# A nanobody on the helical face of a tick phosphatase

The surface covered by this nanobody was a mostly helical patch of a protein-tyrosine-phosphatase from ticks (Ixodoidea), where exposed leucines lay among charged side chains.

Target sequence: MDSSDEEVSGDYLKPATPLKIDWLDLSMFGYPDSVGLSGLPGCKFKDSWRDTAHDLEYLKLEDVSDVFVLCTRGELTLYRVPSLLTEYESHGITVHHHPFQDGTAPGIEQVLNILKEIGKVIEQGKRALVHCFGGLGRTGVVAACLLLNLDDGVTPEYVVRKVQELRGTRAIQTVKQYNFIHDFRSLRDMYLGDSDSKLATE

Starting nanobody: EVQLVESGGGLVQPGGSLRLSCAASDYLFFFGTLGWYRQAPGKGREFVAAINRLGSTNYADSVKGRFTISRDNSKNTVYLQMNSLRAEDTAVYYCAASLRTGGDFNYWGQGTQVTVSS

Here is the predicted structure of the unmutated complex.
Amino acid sequence: MDSSDEEVSGDYLKPATPLKIDWLDLSMFGYPDSVGLSGLPGCKFKDSWRDTAHDLEYLKLEDVSDVFVLCTRGELTLYRVPSLLTEYESHGITVHHHPFQDGTAPGIEQVLNILKEIGKVIEQGKRALVHCFGGLGRTGVVAACLLLNLDDGVTPEYVVRKVQELRGTRAIQTVKQYNFIHDFRSLRDMYLGDSDSKLATE
Amino acid sequence: EVQLVESGGGLVQPGGSLRLSCAASDYLFFFGTLGWYRQAPGKGREFVAAINRLGSTNYADSVKGRFTISRDNSKNTVYLQMNSLRAEDTAVYYCAASLRTGGDFNYWGQGTQVTVSS
């Protein structure tokens, strides 16, 4: 009847490894290692029992100045980081909260706002982190749309492959997400009032 | 919503200089290729100069060495410095933008008049 866990209590939740950040290769656009992708810092769910303070200190060590949080507040509560947005601010990290439902794609106006805000951050020479829960799906959609916006010469299929090479084959997860990536440029041009688009529809 | 706003046009003598400015929306400035076209009376619009988000420039042969396009990232503004102006430079100058590499410019300002006369 020996619970024998005498030395794991109190401090046993200390993470052994840094938060895994995969940096988009934007060097050809002048922004090397300026946009990182990750899972949820401080997440406490199933096999992921992270220390929020340690993860945020790691973000500071990596010079992350801004975070783009795609999780809903309900998800932050579910994954035991309900104060994460406040914790970011207390660590001097600027929060851009742009939630949308897991398994879905954002609206075109929402994603264009996200891309614009990322653009302002990296143009200042700063580093941005984009995350959802797993750093897959929603995070992958935002990353793919950024690449499509920066390099008009690549196809949606190419950017999906690049994001999957970086984050794994599940980086884009649902049909809605694949379709949004394939439709992104058309939706963007229509939303922004492209002259040729307007003439074609009238 | 207005995406591109030109200023700086006017009347100038041959050999003179003018600097045109184009204030661009955040989205077009960060993601677009920005440029200038001009339209003389009775003619179609002609390309003058362009600059992409990385600062790479391209010029029409008729203006090379006399005109310089530049950008100021702190003001979301693109400039066209026009030197050694000639009567044939008289035109309405339009700021333009494209979100498509190698594609047509599809966002246009309202234009600013440049008149070169003795």
């Amino acid at each position: 009847m020996d619970s024998s866990d005498e030395e794991v209590s109190g401090d046993y939740l200390k993470p052994a490894t840094p938060l895994k950040i995969d940096w988009l290769d934007l060097s050809m656009f002048g922004y090397p290692d300026s946009v990182g992708l990750s899972g949820l810092p401080g997440c406490k769910f199933k096999d992921s029992w992270r220390d929020t303070a340690h993860d945020l200190e790691y973000l500071k060590l990596e010079d992350v100045s801004d975070v783009f949080v795609l999780c809903t507040r309900g998800e932050l509560t579910l994954y035991r980081v309900p104060s994460l947005l406040t914790e970011y601010e207390s660590h001097g990290i600027t929060v851009h909260h742009h939630p949308f439902q897991d398994g879905t794609a954002p609206g075109i106006e929402q994603v264009l706002n996200i891309l614009k805000e990322i653009g302002k951050v990296i143009e200042q020479g700063k580093r941005a982190l984009v995350h959802c829960f797993g750093g897959l799906g929603r995070t992958g959609v935002v990353a793919a749309c950024l690449l499509l916006n920066l390099d008009d010469g690549v196809t949606p299929e190419y950017v999906v492959r690049k994001v999957q090479e970086l984050r794994g084959t599940r980086a884009i997860q649902t049909v809605k997400q694949y379709n949004f990536i394939h439709d992104f440029r058309s939706l963007r041009d229509m939303y922004l009032g492209d002259s040729d688009s307007k003439l074609a529809t009238e | 919503e207005v995406q591109l706003v030109e200023s700086g046009g006017g009347l100038v003598q041959p050999g003179g200089s003018l600097r045109l400015s184009c204030a661009a929306s955040d989205y077009l400035f960060f993601f677009g290729t920005l440029g200038w076209y001009r339209q003389a009376p009775g003619k179609g619009r002609e390309f003058v100069a362009a600059i992409n988000r990385l600062g790479s420039t391209n010029y029409a042969d008729s203006v090379k060495g006399r005109f310089t396009i530049s950008r100021d990232n702190s003001k979301n503004t693109v400039y066209l410095q026009m030197n050694s102006l000639r009567a044939e430079d008289t035109a309405v100058y339009y700021c333009a933008a494209s979100l498509r590499t190698g594609g047509d410019f599809n966002y246009w300002g309202q234009g600013t008049q440049v008149t070169v006369s003795s």

All structures and outcomes here were computed predictions, with no experimental check. Residues were numbered sequentially along each chain, without an antibody scheme, and every mutation was in the binder.

## CDR2 and its neighboring loops

Step 1 changed R to G at position 53 in CDR2 and L to V at position 99 in CDR3. R53 had grazed target F29 and L150, while L99 had rested on target R188. The mutations compromised predicted affinity, and the starting design was kept. The variant had no reliable placement, so contacts could not explain the loss.

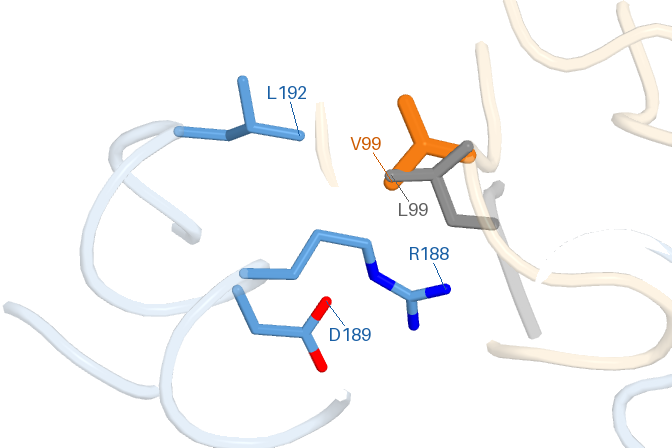
L to V at position 99, overlaid on the earlier pose near target R188, D189 and L192, with the old side chain gray, the new one orange and target residues blue. Each close-up shows one of several predicted models, with close polar atoms joined by dashes; the text follows the consensus of the predictions, so the two can differ.

Step 2 changed F to W at position 29 in CDR1 and L to V at position 54 in CDR2. The binder's F29 had lacked a steady contact, and L54 had touched the target's F29. The predicted effect was favorable, and this became the best design so far.

W29 hydrogen-bonded to target Y31 and lay against target L115, G119, E123, L146 and L150, while V54 had no steady partner. The pose shifted, bringing binder F30 onto target L112 and L115 and moving binder D26's salt bridge from target K120 to K116. Tryptophan's broad ring and NH donor plausibly suited this largely nonpolar patch, though neither mutation was tested alone.

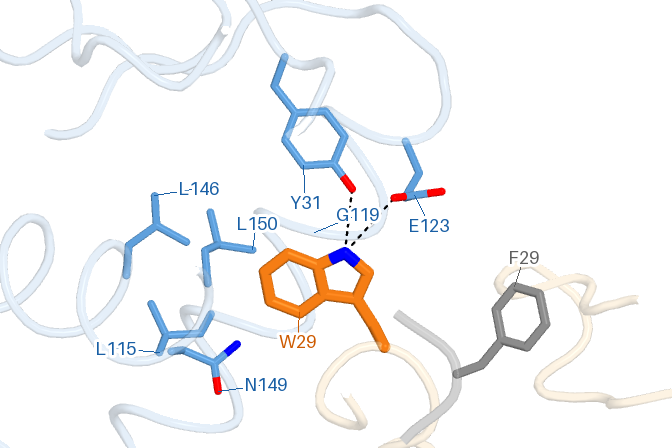
F to W at position 29, among target Y31, L115, G119, E123, L146 and L150.

## CDR3 and the target's C-terminal stretch

Step 3 changed R to K at position 100 and Y to R at position 107. R100 had touched target D152 and formed a salt bridge with target D189, close to the like-charged R188. Y107 had contacted target L192, G193 and D196, hydrogen-bonding to the G193 backbone. This pair weakened predicted affinity and was dropped.

K100 made no steady contact, and R107 hydrogen-bonded to the backbone of target L192. In the shifted pose, binder W29 lost target Y31, L115 and G119. Losing the salt bridge or the aromatic packing may have contributed.

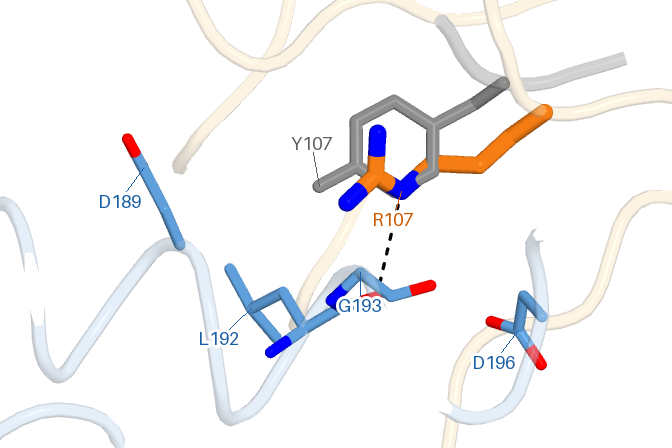
Y to R at position 107, near target D189, L192, G193 and D196.

## The loops across the central helices

Step 4 changed D to N at position 26 and R to E at position 53. D26 had paired with target K116, while R53 had lain on target L150 and hydrogen-bonded to the backbone of target N149. Predicted affinity was far lower than for the best design so far, with no dependable pose. Asparagine cannot form a salt bridge and glutamate cannot donate arginine's hydrogen bond, so either could have mattered.

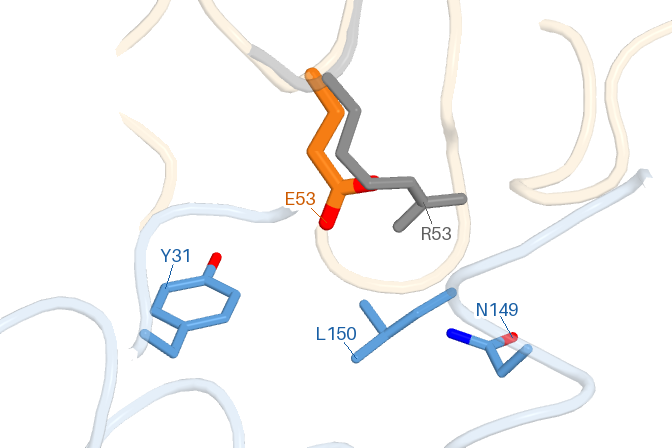
R to E at position 53, overlaid on the earlier pose near target Y31, N149 and L150.

Step 5 changed Y to K at position 27 and R to N at position 53. Y27 had leaned on target L192, and R53 on target N149 and L150. Recognition was predicted to deteriorate sharply, and the placement became uncertain. Lysine may have been a poor neighbor for leucine, or asparagine too short to reach the target backbone.

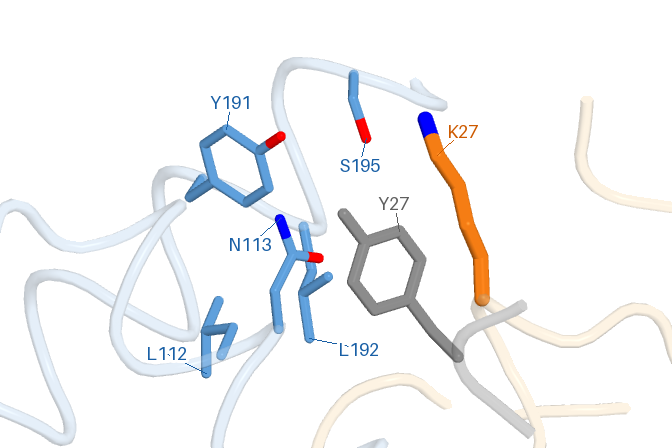
Y to K at position 27, near target L112, Y191 and L192.

Step 6 changed F to H at position 30 and R to T at position 100. F30 had nestled among target L112, L115, K116 and N149, and R100 had engaged target D152 and D189. The mutations severely compromised modelled affinity, leaving no trustworthy pose. A more polar ring among leucines and a lost positive charge were both plausible causes.

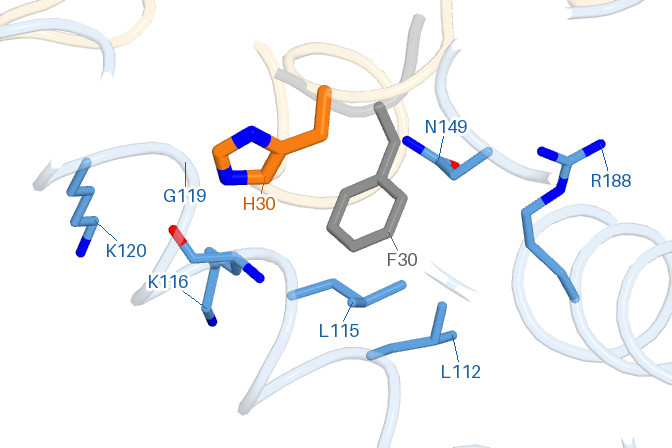
F to H at position 30, overlaid on the earlier pose near target L112, L115, K116 and N149.

Step 7 changed D to Y at position 26 and R to L at position 53, replacing the partners of target K116 and of target N149 and L150. The prediction was strongly unfavorable. No clear pose emerged, but nonpolar bulk presumably could not substitute for the salt bridge or the backbone hydrogen bond.

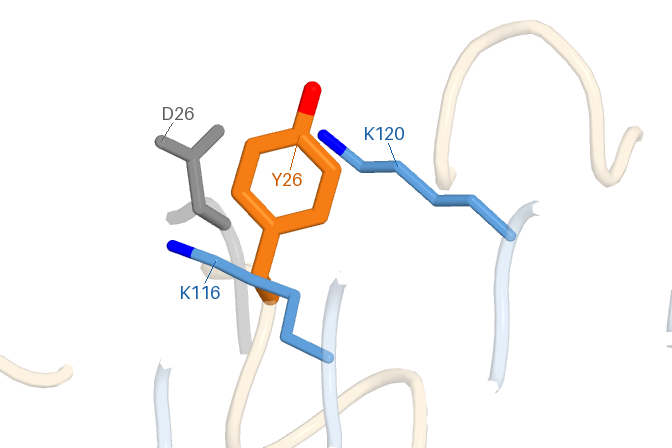
D to Y at position 26, overlaid on the earlier pose near target K116 and K120.

Step 8 changed W to N at position 29 and L to D at position 99. W29 had covered the patch around target Y31 and L146, and L99 had touched target D189 and L192. The pair greatly weakened computed affinity and left the pose unresolved. Asparagine probably covered too little surface, while aspartate may have been repelled by target D189.

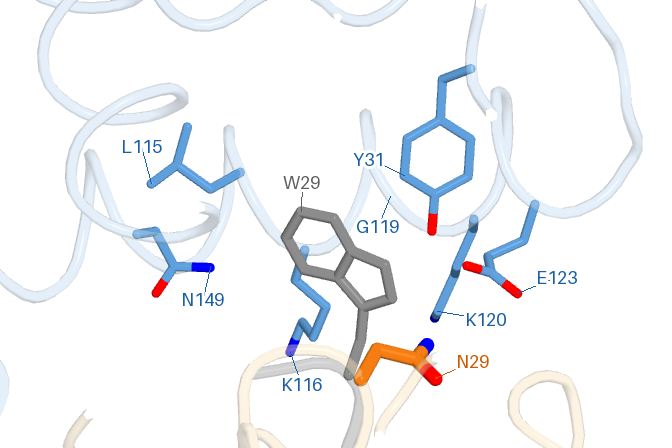
W to N at position 29, overlaid on the earlier pose near target Y31, L115, G119 and E123.

Step 9 changed F to Y at position 30 and R to H at position 53. F30 had sat against target L112 and L115, and R53 against target N149 and L150. Expected affinity fell far below that of the best design so far, with no reliable placement. The added hydroxyl may have been awkward to bury, or histidine may have lacked arginine's reach and charge.

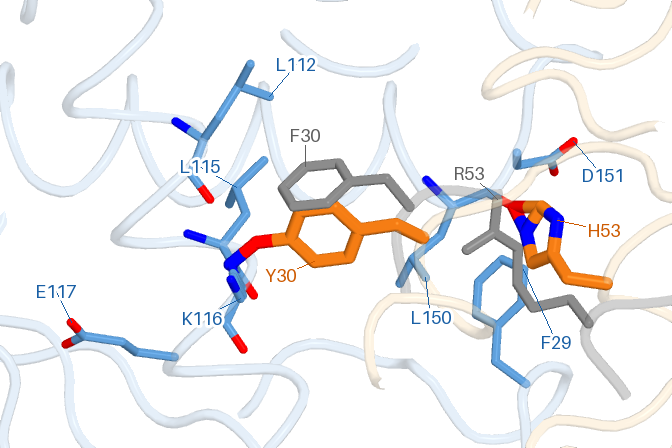
F to Y at position 30 and R to H at position 53, near target F29, L112, L115 and L150.

Step 10 changed Y to F at position 27 and L to W at position 99. Both old residues had touched target L192, and L99 also target D189. Modelled recognition deteriorated steeply, and no pose was convincing. Tryptophan might have crowded the site, although a role for the Y27 hydroxyl could not be excluded.

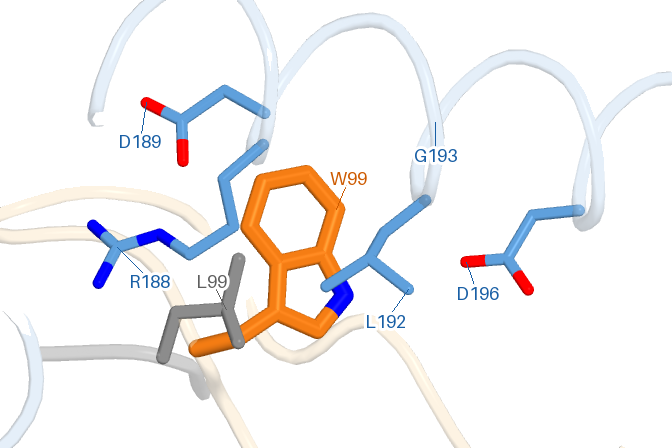
L to W at position 99, near target R188, D189 and L192.

Step 11 changed W to I at position 29 and T to K at position 101. W29 had bonded to target Y31 beside the leucine patch, and T101 had hydrogen-bonded to target D152 through backbone and side chain. The mutations badly compromised predicted affinity, leaving the placement in doubt. Isoleucine lacks tryptophan's flat face and donor, and lysine, despite its complementary charge, may have fitted target D152 poorly.

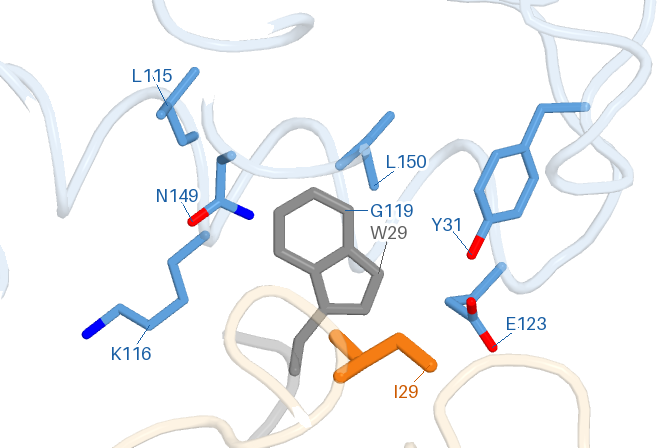
W to I at position 29, overlaid on the earlier pose near target Y31, L115, E123 and L150.

Step 12 changed F to L at position 30 and R to K at position 53. F30 had contacted target L112, L115, K116 and N149, and R53 target N149 and L150. The predicted effect was about nil, so the step 2 variant remained the best design so far.

The pose shifted: L30 met target K116, G119, K120 and E123, and K53 only brushed target F29 and L150. Binder D26 switched its salt bridge back to target K120, and binder W29 lost target Y31 and L115. Preserving hydrophobicity at 30 and charge at 53 perhaps allowed a comparable alternative fit.

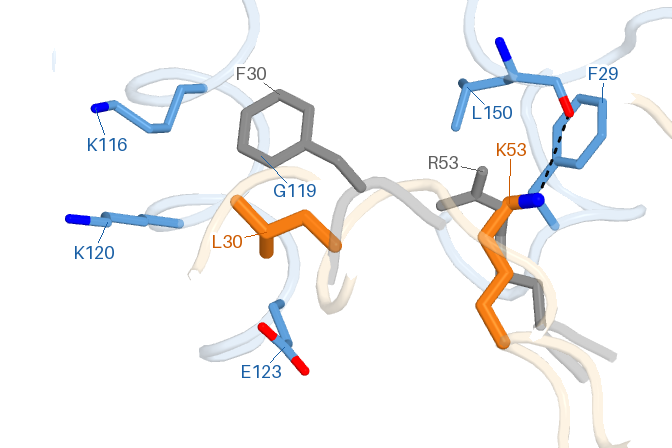
F to L at position 30 and R to K at position 53, with the old binder overlaid on the new pose near target F29, K116, K120, E123 and L150.

Step 13 changed D to T at position 26 and Y to L at position 27, which had touched target K116 and L192 respectively. This greatly weakened predicted affinity, and no dependable pose remained. The loss of either the charge or the aromatic ring may have unsettled CDR1.

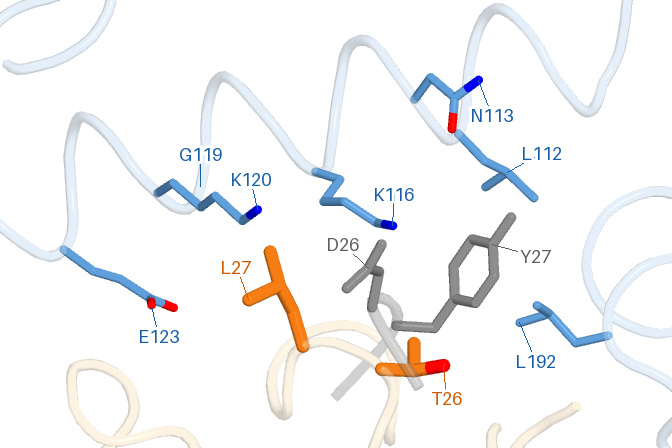
D to T at position 26 and Y to L at position 27, near target L112, K116, K120 and L192.

## The interface rim and the loop bases

Step 14 changed N to D at position 52 and Y to F at position 107. N52 had lacked a steady partner, while Y107 had touched target L192, G193 and D196 and bonded to the G193 backbone. Predicted affinity was far higher, and both mutations were carried forward.

F107 stayed on target L192 and G193 without the hydrogen bond, and D52 made no steady contact. The ring thus seemed to matter more than its hydroxyl, but the contacts did not explain the gain.

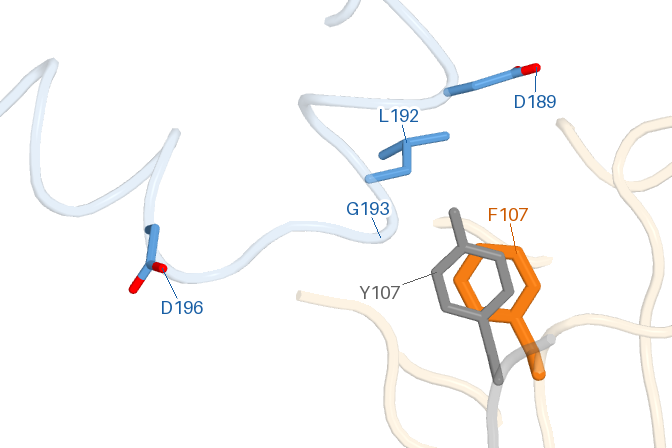
Y to F at position 107, near target D189, L192, G193 and D196.

Step 15 changed T to R at position 33 and L to T at position 34, CDR1 sites with no steady target contact. Recognition was predicted to improve, and both mutations were kept. Neither new residue engaged the target steadily, so any effect was presumably indirect, perhaps through loop shape.

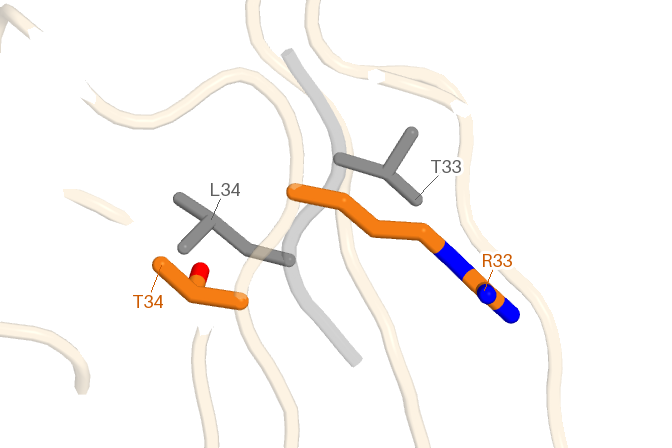
T to R at position 33 and L to T at position 34, with no target residue close enough to draw.

## The whole interface

The best design overall combined steps 2, 14 and 15, carrying W29, R33, T34, D52, V54 and F107. It was predicted to bind far better than the start, with a confidently modelled interface.

Final nanobody: EVQLVESGGGLVQPGGSLRLSCAASDYLWFFGRTGWYRQAPGKGREFVAAIDRVGSTNYADSVKGRFTISRDNSKNTVYLQMNSLRAEDTAVYYCAASLRTGGDFNFWGQGTQVTVSS

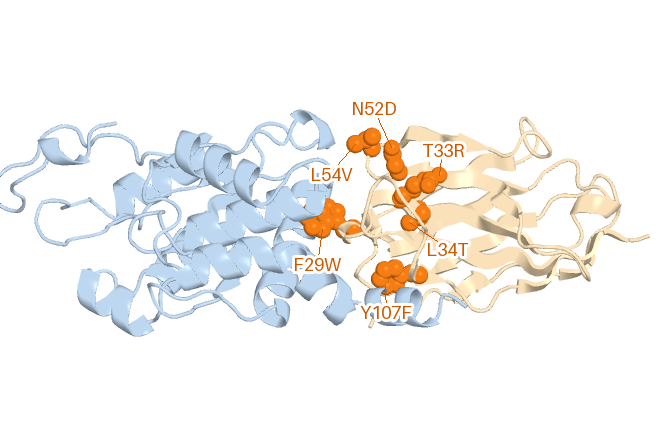
The final complex, with the target pale blue, the binder pale orange and side chains that differ from the start as orange spheres.

The predictions favored an aromatic CDR1 over the target's leucines: tryptophan at 29 reaching target Y31, phenylalanine at 30 on target L112 and L115, and tyrosine at 27 beside target L192. In CDR3 they favored leucine at 99 and phenylalanine at 107, also against target L192.

Around this core they favored aspartate at 26 near target K116, arginine at 53 reaching the target N149 backbone, arginine at 100 pairing with target D189 and D194, and threonine at 101 bonding to target D152. Leucine at 30 with lysine at 53 was tolerated, and positions without steady contacts were worth varying.

They disfavored smaller side chains at 29, polar rings at 30, replacing Y27 or L99, and removing the charges at 26, 53 or 100. Because every mutation came paired with another, each single-position preference remained an inference.